Engineer: Which surface does the binder cover? The target is an Hcp1 family type VI secretion system effector from Erwiniaceae, and the binder is an 83-residue minibinder.

Target sequence: MSKDIFLRVDGITGESKDARHPGWIQVESFGWGATQPSAIEVGSGGGAGEVKFRDLTVNAFIDKATPNLLRYVSNGKHINSVELSSCKAGGEQLEYFKINLKQVMVTDVVFNGATGQDLFGVTYCFRAAEVSNHYFEQTTEGARGAEFSSGWSIKENKEL

Starting binder: DKVKARILPNGEVEVEVDSEITEEEIEEAAEETAEEIVKQGKENYTLKPVKFDADDEEFALKTLRFMKLVMKKVKKLFKKLKQ

Analyst: It covers a target helix carrying P67, L70, R71, S74 and N75, a strand running through F111 and G113, and loop residues including I62, T115, D118 and F120. The binder's third strand pairs with that strand through backbone hydrogen bonds, while its second helix lies across the neighbouring side chains. Every structure and effect on binding here is a computed estimate, presumably sensible but not measured.

Engineer: Take the starting binder as the template, meaning the best design so far. What does the mutation F78E do?

Analyst: Computed binding stays level, so the template is unchanged. F78, in the binder's second helix, rests against target T115, which glutamate only grazes. Binder E43 also loses its packing on T115, while P49 gains packing on target F111. The aromatic ring appears dispensable.

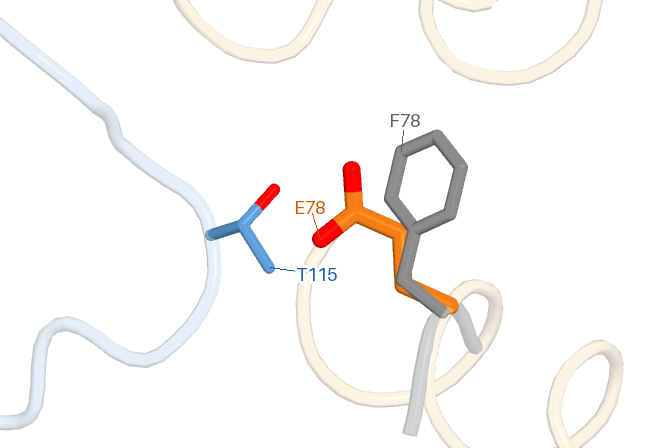
F78E beside target T115, with the old side chain gray, the new one orange and target residues blue. Throughout, dashed lines are the polar contacts of just the one model drawn; the description keeps to bonds found in a majority of the models.

Engineer: And F52M?

Analyst: It is predicted to improve binding greatly, and becomes the template. In the binder loop before the second helix, F52 lies against target L70 and S74; methionine keeps the L70 contact. A flexible hydrophobic chain may fit there more easily than a rigid ring. P49 again gains F111, but that brought no benefit with F78E, so the contacts leave the size of the gain unexplained.

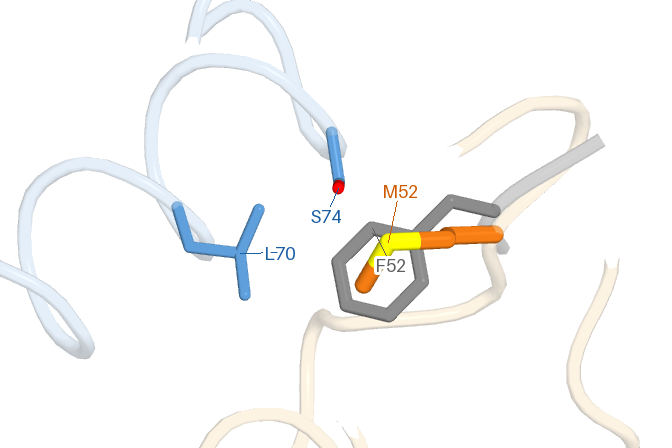
F52M with target L70 and S74.

Engineer: What about L47R/F78Q?

Analyst: The variant ranks far lower, with no reliable placement on the target. In the template, binder L47 pairs its backbone with target F111, and F78 touches T115. Since position 78 tolerated glutamate, I suspect the arginine, which would bring charge beside a hydrophobic ring, though neither mutation is isolated.

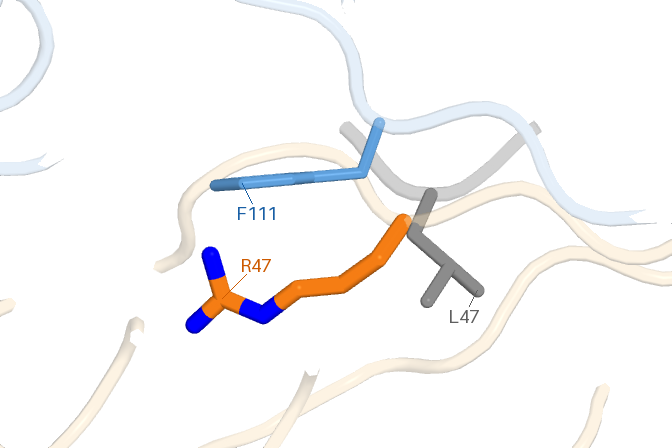
L47R near target F111.

Engineer: How does L64F/M67D fare?

Analyst: The modelled interface deteriorates severely, and the binder's position becomes uncertain. Both residues belong to its second helix: L64 sits against target I62, P67 and F111, and M67 against F111. Phenylalanine could crowd this greasy patch, and aspartate would be costly to shield from water. Either might be responsible.

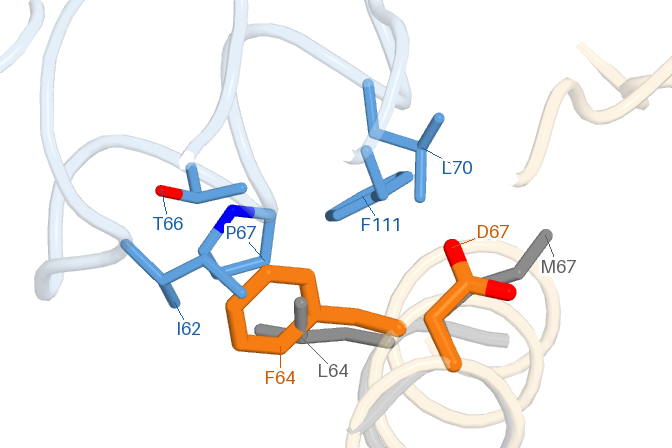
L64F/M67D laid onto the template's pose, with target I62, T66, P67, L70 and F111.

Engineer: What happens with E43A/K48P?

Analyst: Computed binding goes down sharply, and no dependable complex emerges. Binder E43, in the loop entering the third strand, packs against target T115 and shares a backbone hydrogen bond with it. K48, within the strand, lies on target V110. Alanine can still bond through its backbone, whereas proline lacks an amide hydrogen and suits strands poorly. That makes K48P a plausible but unproven cause.

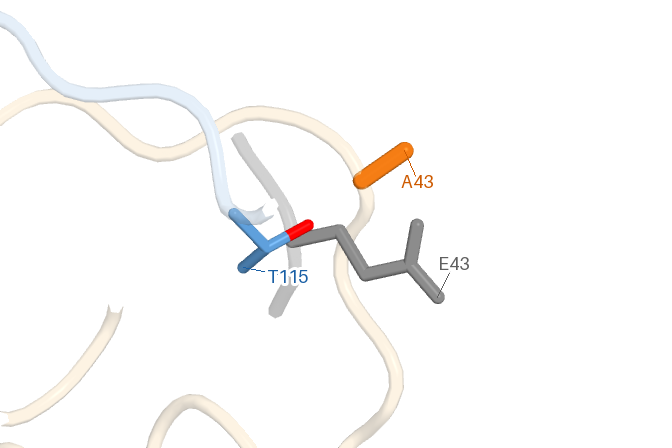
E43A near target T115.

Engineer: Does N44S change anything?

Analyst: It ranks about level, and the template stays. N44, in the binder's third strand, only brushes target G113 and A114, while serine settles against A114. Binder T46 gains a hydrogen bond to target N112 and A54 gains packing on S74, but E43 stops packing on T115. These shifts bring no clear net benefit.

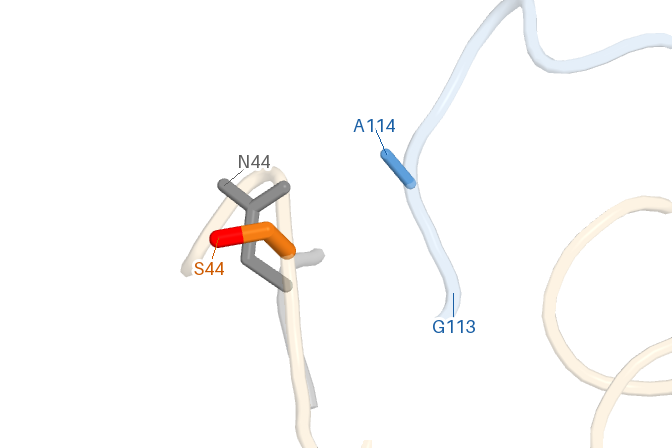
N44S with target G113 and A114.

Engineer: And the pair Y45P/K68D?

Analyst: It is far inferior by the score, with no trustworthy pose. Binder Y45 packs against target G113 and pairs with its backbone, an arrangement proline would probably disturb. K68, in the second helix, rests on target I62, where a short, charged aspartate offers little nonpolar surface. The pair cannot tell us which matters more.

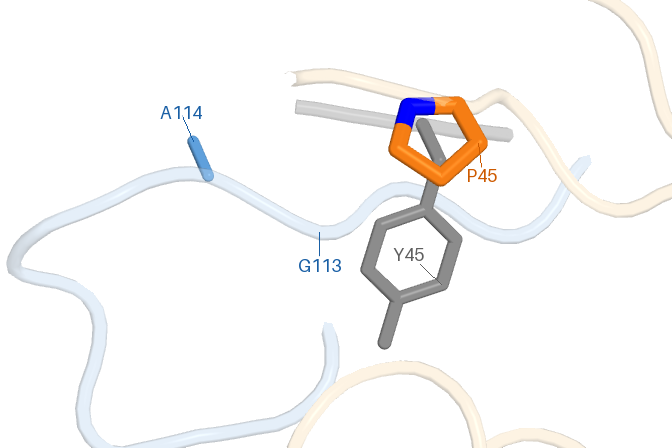
Y45P near target G113 and A114.

Engineer: What does K48V/A60F give?

Analyst: It is predicted to impair binding heavily, leaving the docking unresolved. Valine generally suits strands, but is shorter than the lysine that reaches target V110. A60, in the binder's second helix, sits just within reach of target P67, L70 and R71, and a phenyl ring may not fit that gap. Crowding is only an inference, since both positions change.

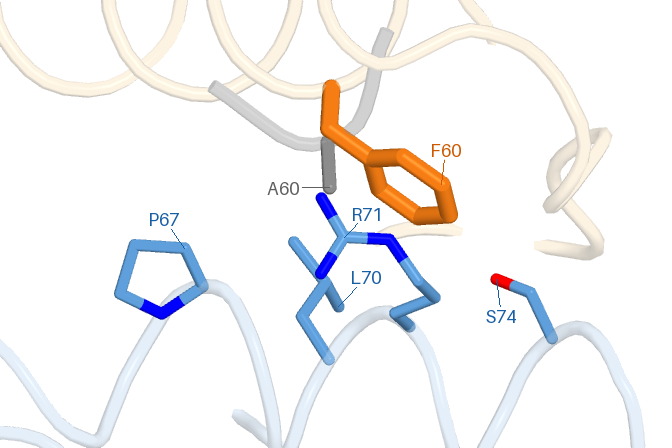
A60F with target P67, L70, R71 and S74.

Engineer: How about D55E/F78H?

Analyst: Computed binding hardly moves, so neither mutation is kept. Binder loop residue D55 skims target R71 and N75, while glutamate makes no lasting contact. Histidine at 78 keeps T115 and adds target G116. Elsewhere, binder T46 bonds to N112, E43 loses its T115 packing, and K75 trades a hydrogen bond to the target Q117 backbone for packing on D118. Position 78 again looks permissive.

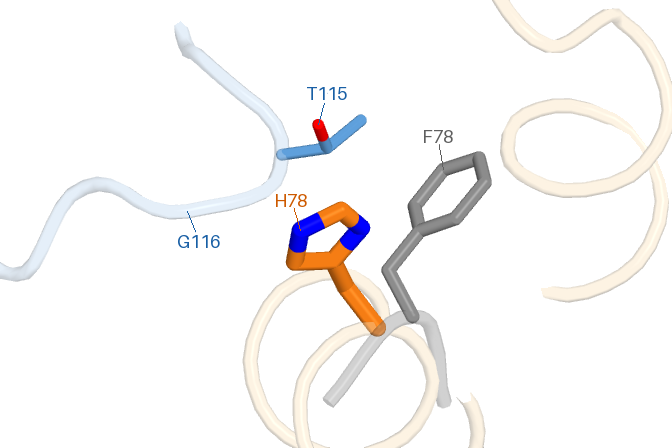
F78H with target T115 and G116.

Engineer: What is the outcome of E43Q/A60D?

Analyst: The variant ranks much lower and has no convincing pose. Glutamine resembles glutamate in shape and could preserve the backbone bond to target T115. Aspartate at 60 would place charge near target P67 and L70, despite having R71 nearby. Both replacements for A60 are larger, consistent with a tight space, but each came with another mutation, and an E43 effect remains possible.

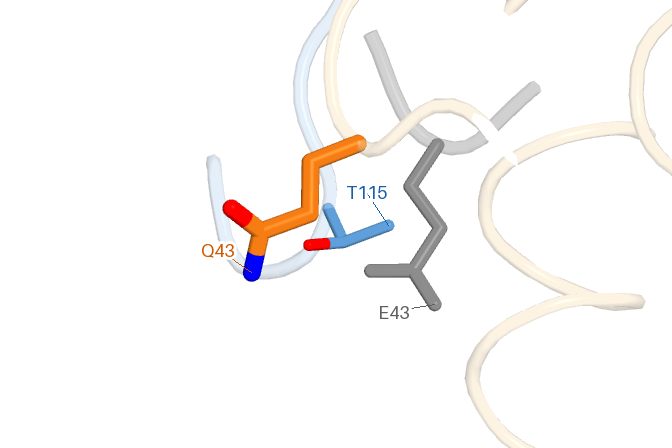
E43Q near target T115.

Engineer: And M71Q alone?

Analyst: The modelled interface deteriorates drastically, and the binder no longer finds a reliable position. M71 extends from its second helix onto target F111 and F120. Glutamine is similar in length but ends in a polar amide. This single mutation accounts for the loss, and suggests that those rings need a hydrophobic partner.

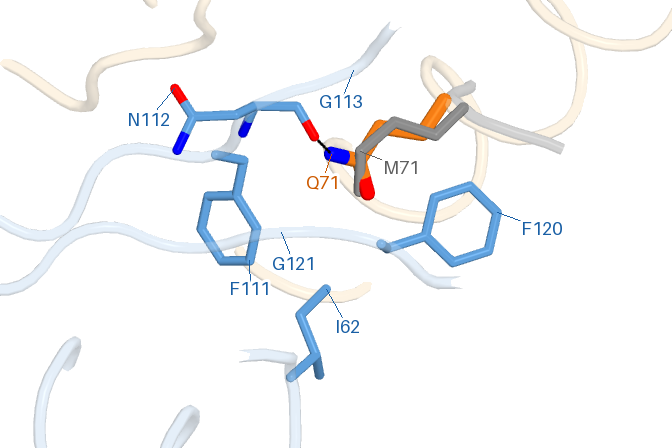
M71Q among target I62, F111, N112, G113, F120 and G121.

Engineer: What comes of D56S/K72E?

Analyst: Computed binding goes up, and this variant becomes the template. Binder loop position 56 only grazes target R71 with either side chain, and helix position 72 packs on target F120 before and after. A changed charge balance could contribute, but the contacts do not explain the gain or say which mutation supplies it.

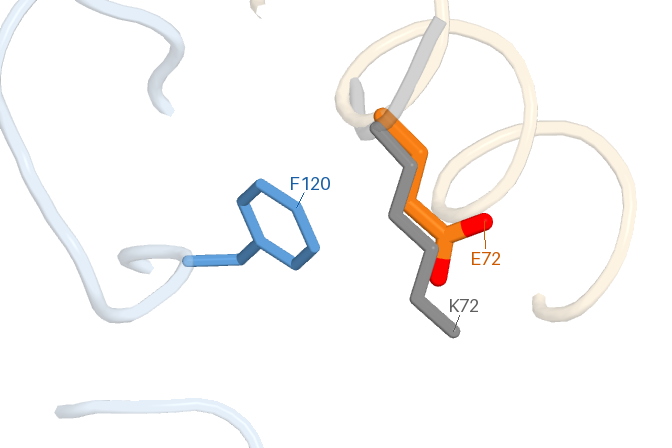
K72E beside target F120.

Engineer: How does I7V/A54S compare?

Analyst: It is superior by the score, so both mutations join the template. Position 7, in the binder's first strand, has no sustained target contact, and loop position 54 only brushes target S74 either way. The gains are nearby: the backbone of binder D55 hydrogen-bonds to target R71, E57 packs on R71, and A60 packs on P67. The pair may help seat the loop and the start of the helix, though neither mutation can claim that individually.

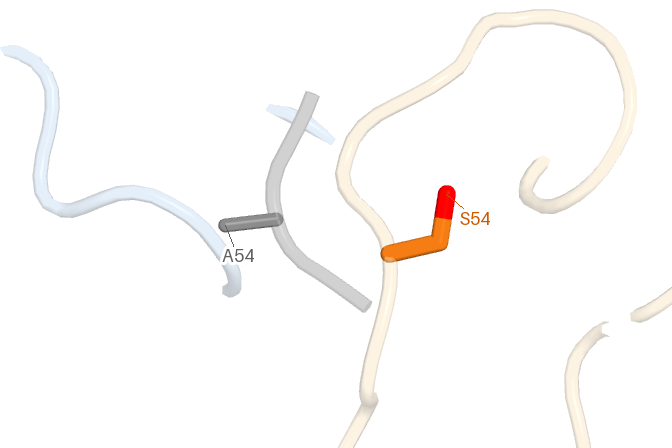
A54S, with the old binder laid onto the new pose and no target residue close enough to draw.

Engineer: What does K68M do?

Analyst: Predicted binding is essentially unchanged, and the template keeps lysine. Both side chains reach from the binder's second helix to target I62. Lysine's hydrocarbon stem probably supplies what methionine offers, so the positive charge seems unnecessary for this contact.

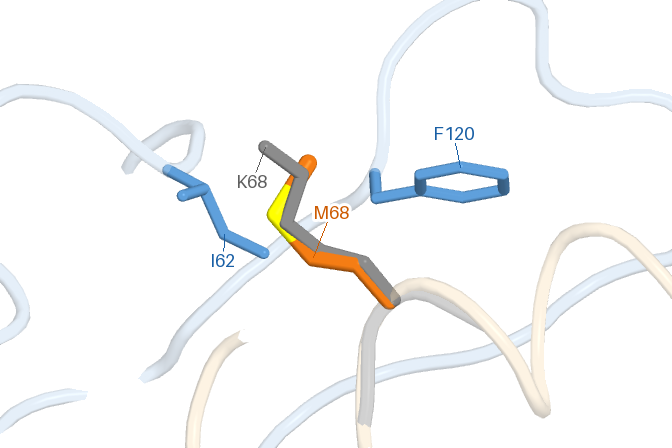
K68M with target I62 and F120.

Engineer: And K2P/N44S?

Analyst: It ranks alongside the template and is not adopted. Position 2, in a loop at the binder's N terminus, makes no regular target contact with either residue. S44 again leans on target A114, while binder E43 loses packing on T115. Proline appears tolerable here, outside the paired strand.

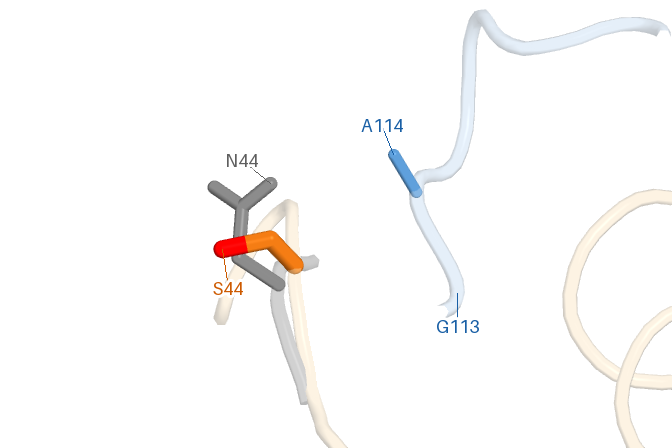
N44S with target G113 and A114.

Engineer: What follows from E72A?

Analyst: Computed binding holds steady, and E72 stays. Alanine still touches target F120, and binder K68 now packs on that ring too. The negative charge therefore looks inessential. The earlier gain from D56S/K72E might reflect removal of the lysine, the change at 56, or both.

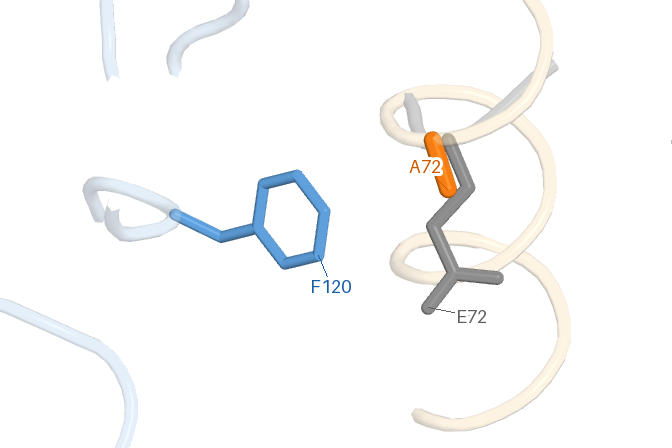
E72A beside target F120.

Engineer: How does F66L/K68M do?

Analyst: The modelled interface is neither better nor worse, so the template stands. Position 66 lies in the binder's second helix but has no persistent target contact as phenylalanine or leucine. M68 keeps the packing on target I62, in line with its neutral result alone.

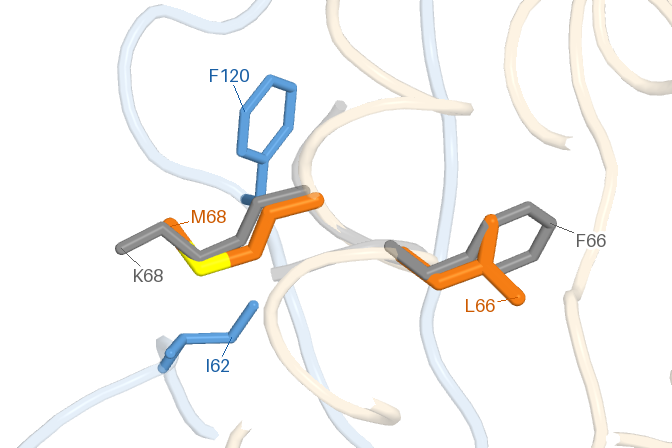
F66L/K68M with target I62 and F120.

Engineer: And N44S/K68M together?

Analyst: The score puts it level with the template, which is retained. Here serine, like asparagine, only skims target G113 and A114, and M68 again rests on I62. Two individually neutral mutations show no added benefit in combination.

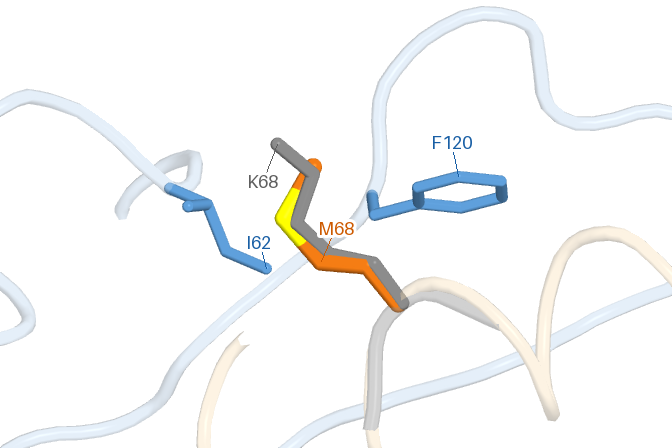
K68M with target I62 and F120.

Engineer: Which design is best overall?

Analyst: The template carrying I7V/F52M/A54S/D56S/K72E. It ranks far higher than the starting binder, and its interface is predicted with confidence.

Final binder: DKVKARVLPNGEVEVEVDSEITEEEIEEAAEETAEEIVKQGKENYTLKPVKMDSDSEEFALKTLRFMKLVMEKVKKLFKKLKQ

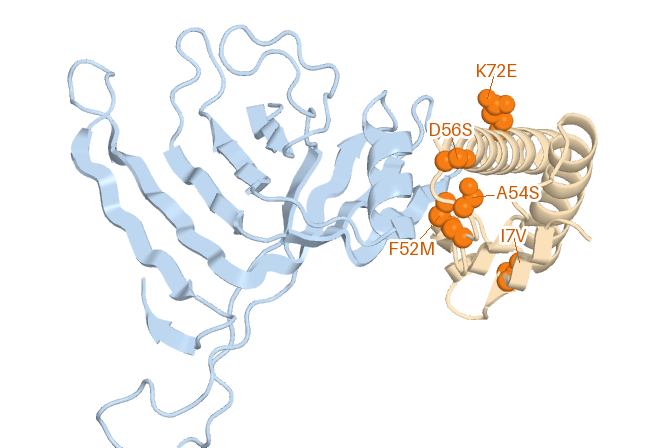
The final complex, with the target pale blue, the binder pale orange and side chains that differ from the start as orange spheres.

Engineer: So what does this target want from a binder?

Analyst: The predictions favor a paired strand beside a hydrophobic helix face. Binder E43, Y45 and L47 hydrogen-bond through their backbones to target T115, G113 and F111. On the helix, L64, M67 and M71 cover the patch formed by target I62, P67, F111 and F120, with the clearest evidence for a nonpolar side chain at 71.

Against the target helix, they favor methionine over phenylalanine at binder position 52, which touches L70 and S74 in the final model, and probably a small residue at 60. Polar contacts line the rim: binder K48 and K75 form salt bridges with target D108 and D118, and D55 hydrogen-bonds to R71 and N75, although their individual worth is not established. Binder positions 44, 68, 72 and 78 accept some variation.

The predictions argue most directly against a polar amide at 71. With less certainty, because the mutations came in pairs, they also advise avoiding proline in the paired strand, charge at 47, 60 or 67, and bulky rings at 60 or 64.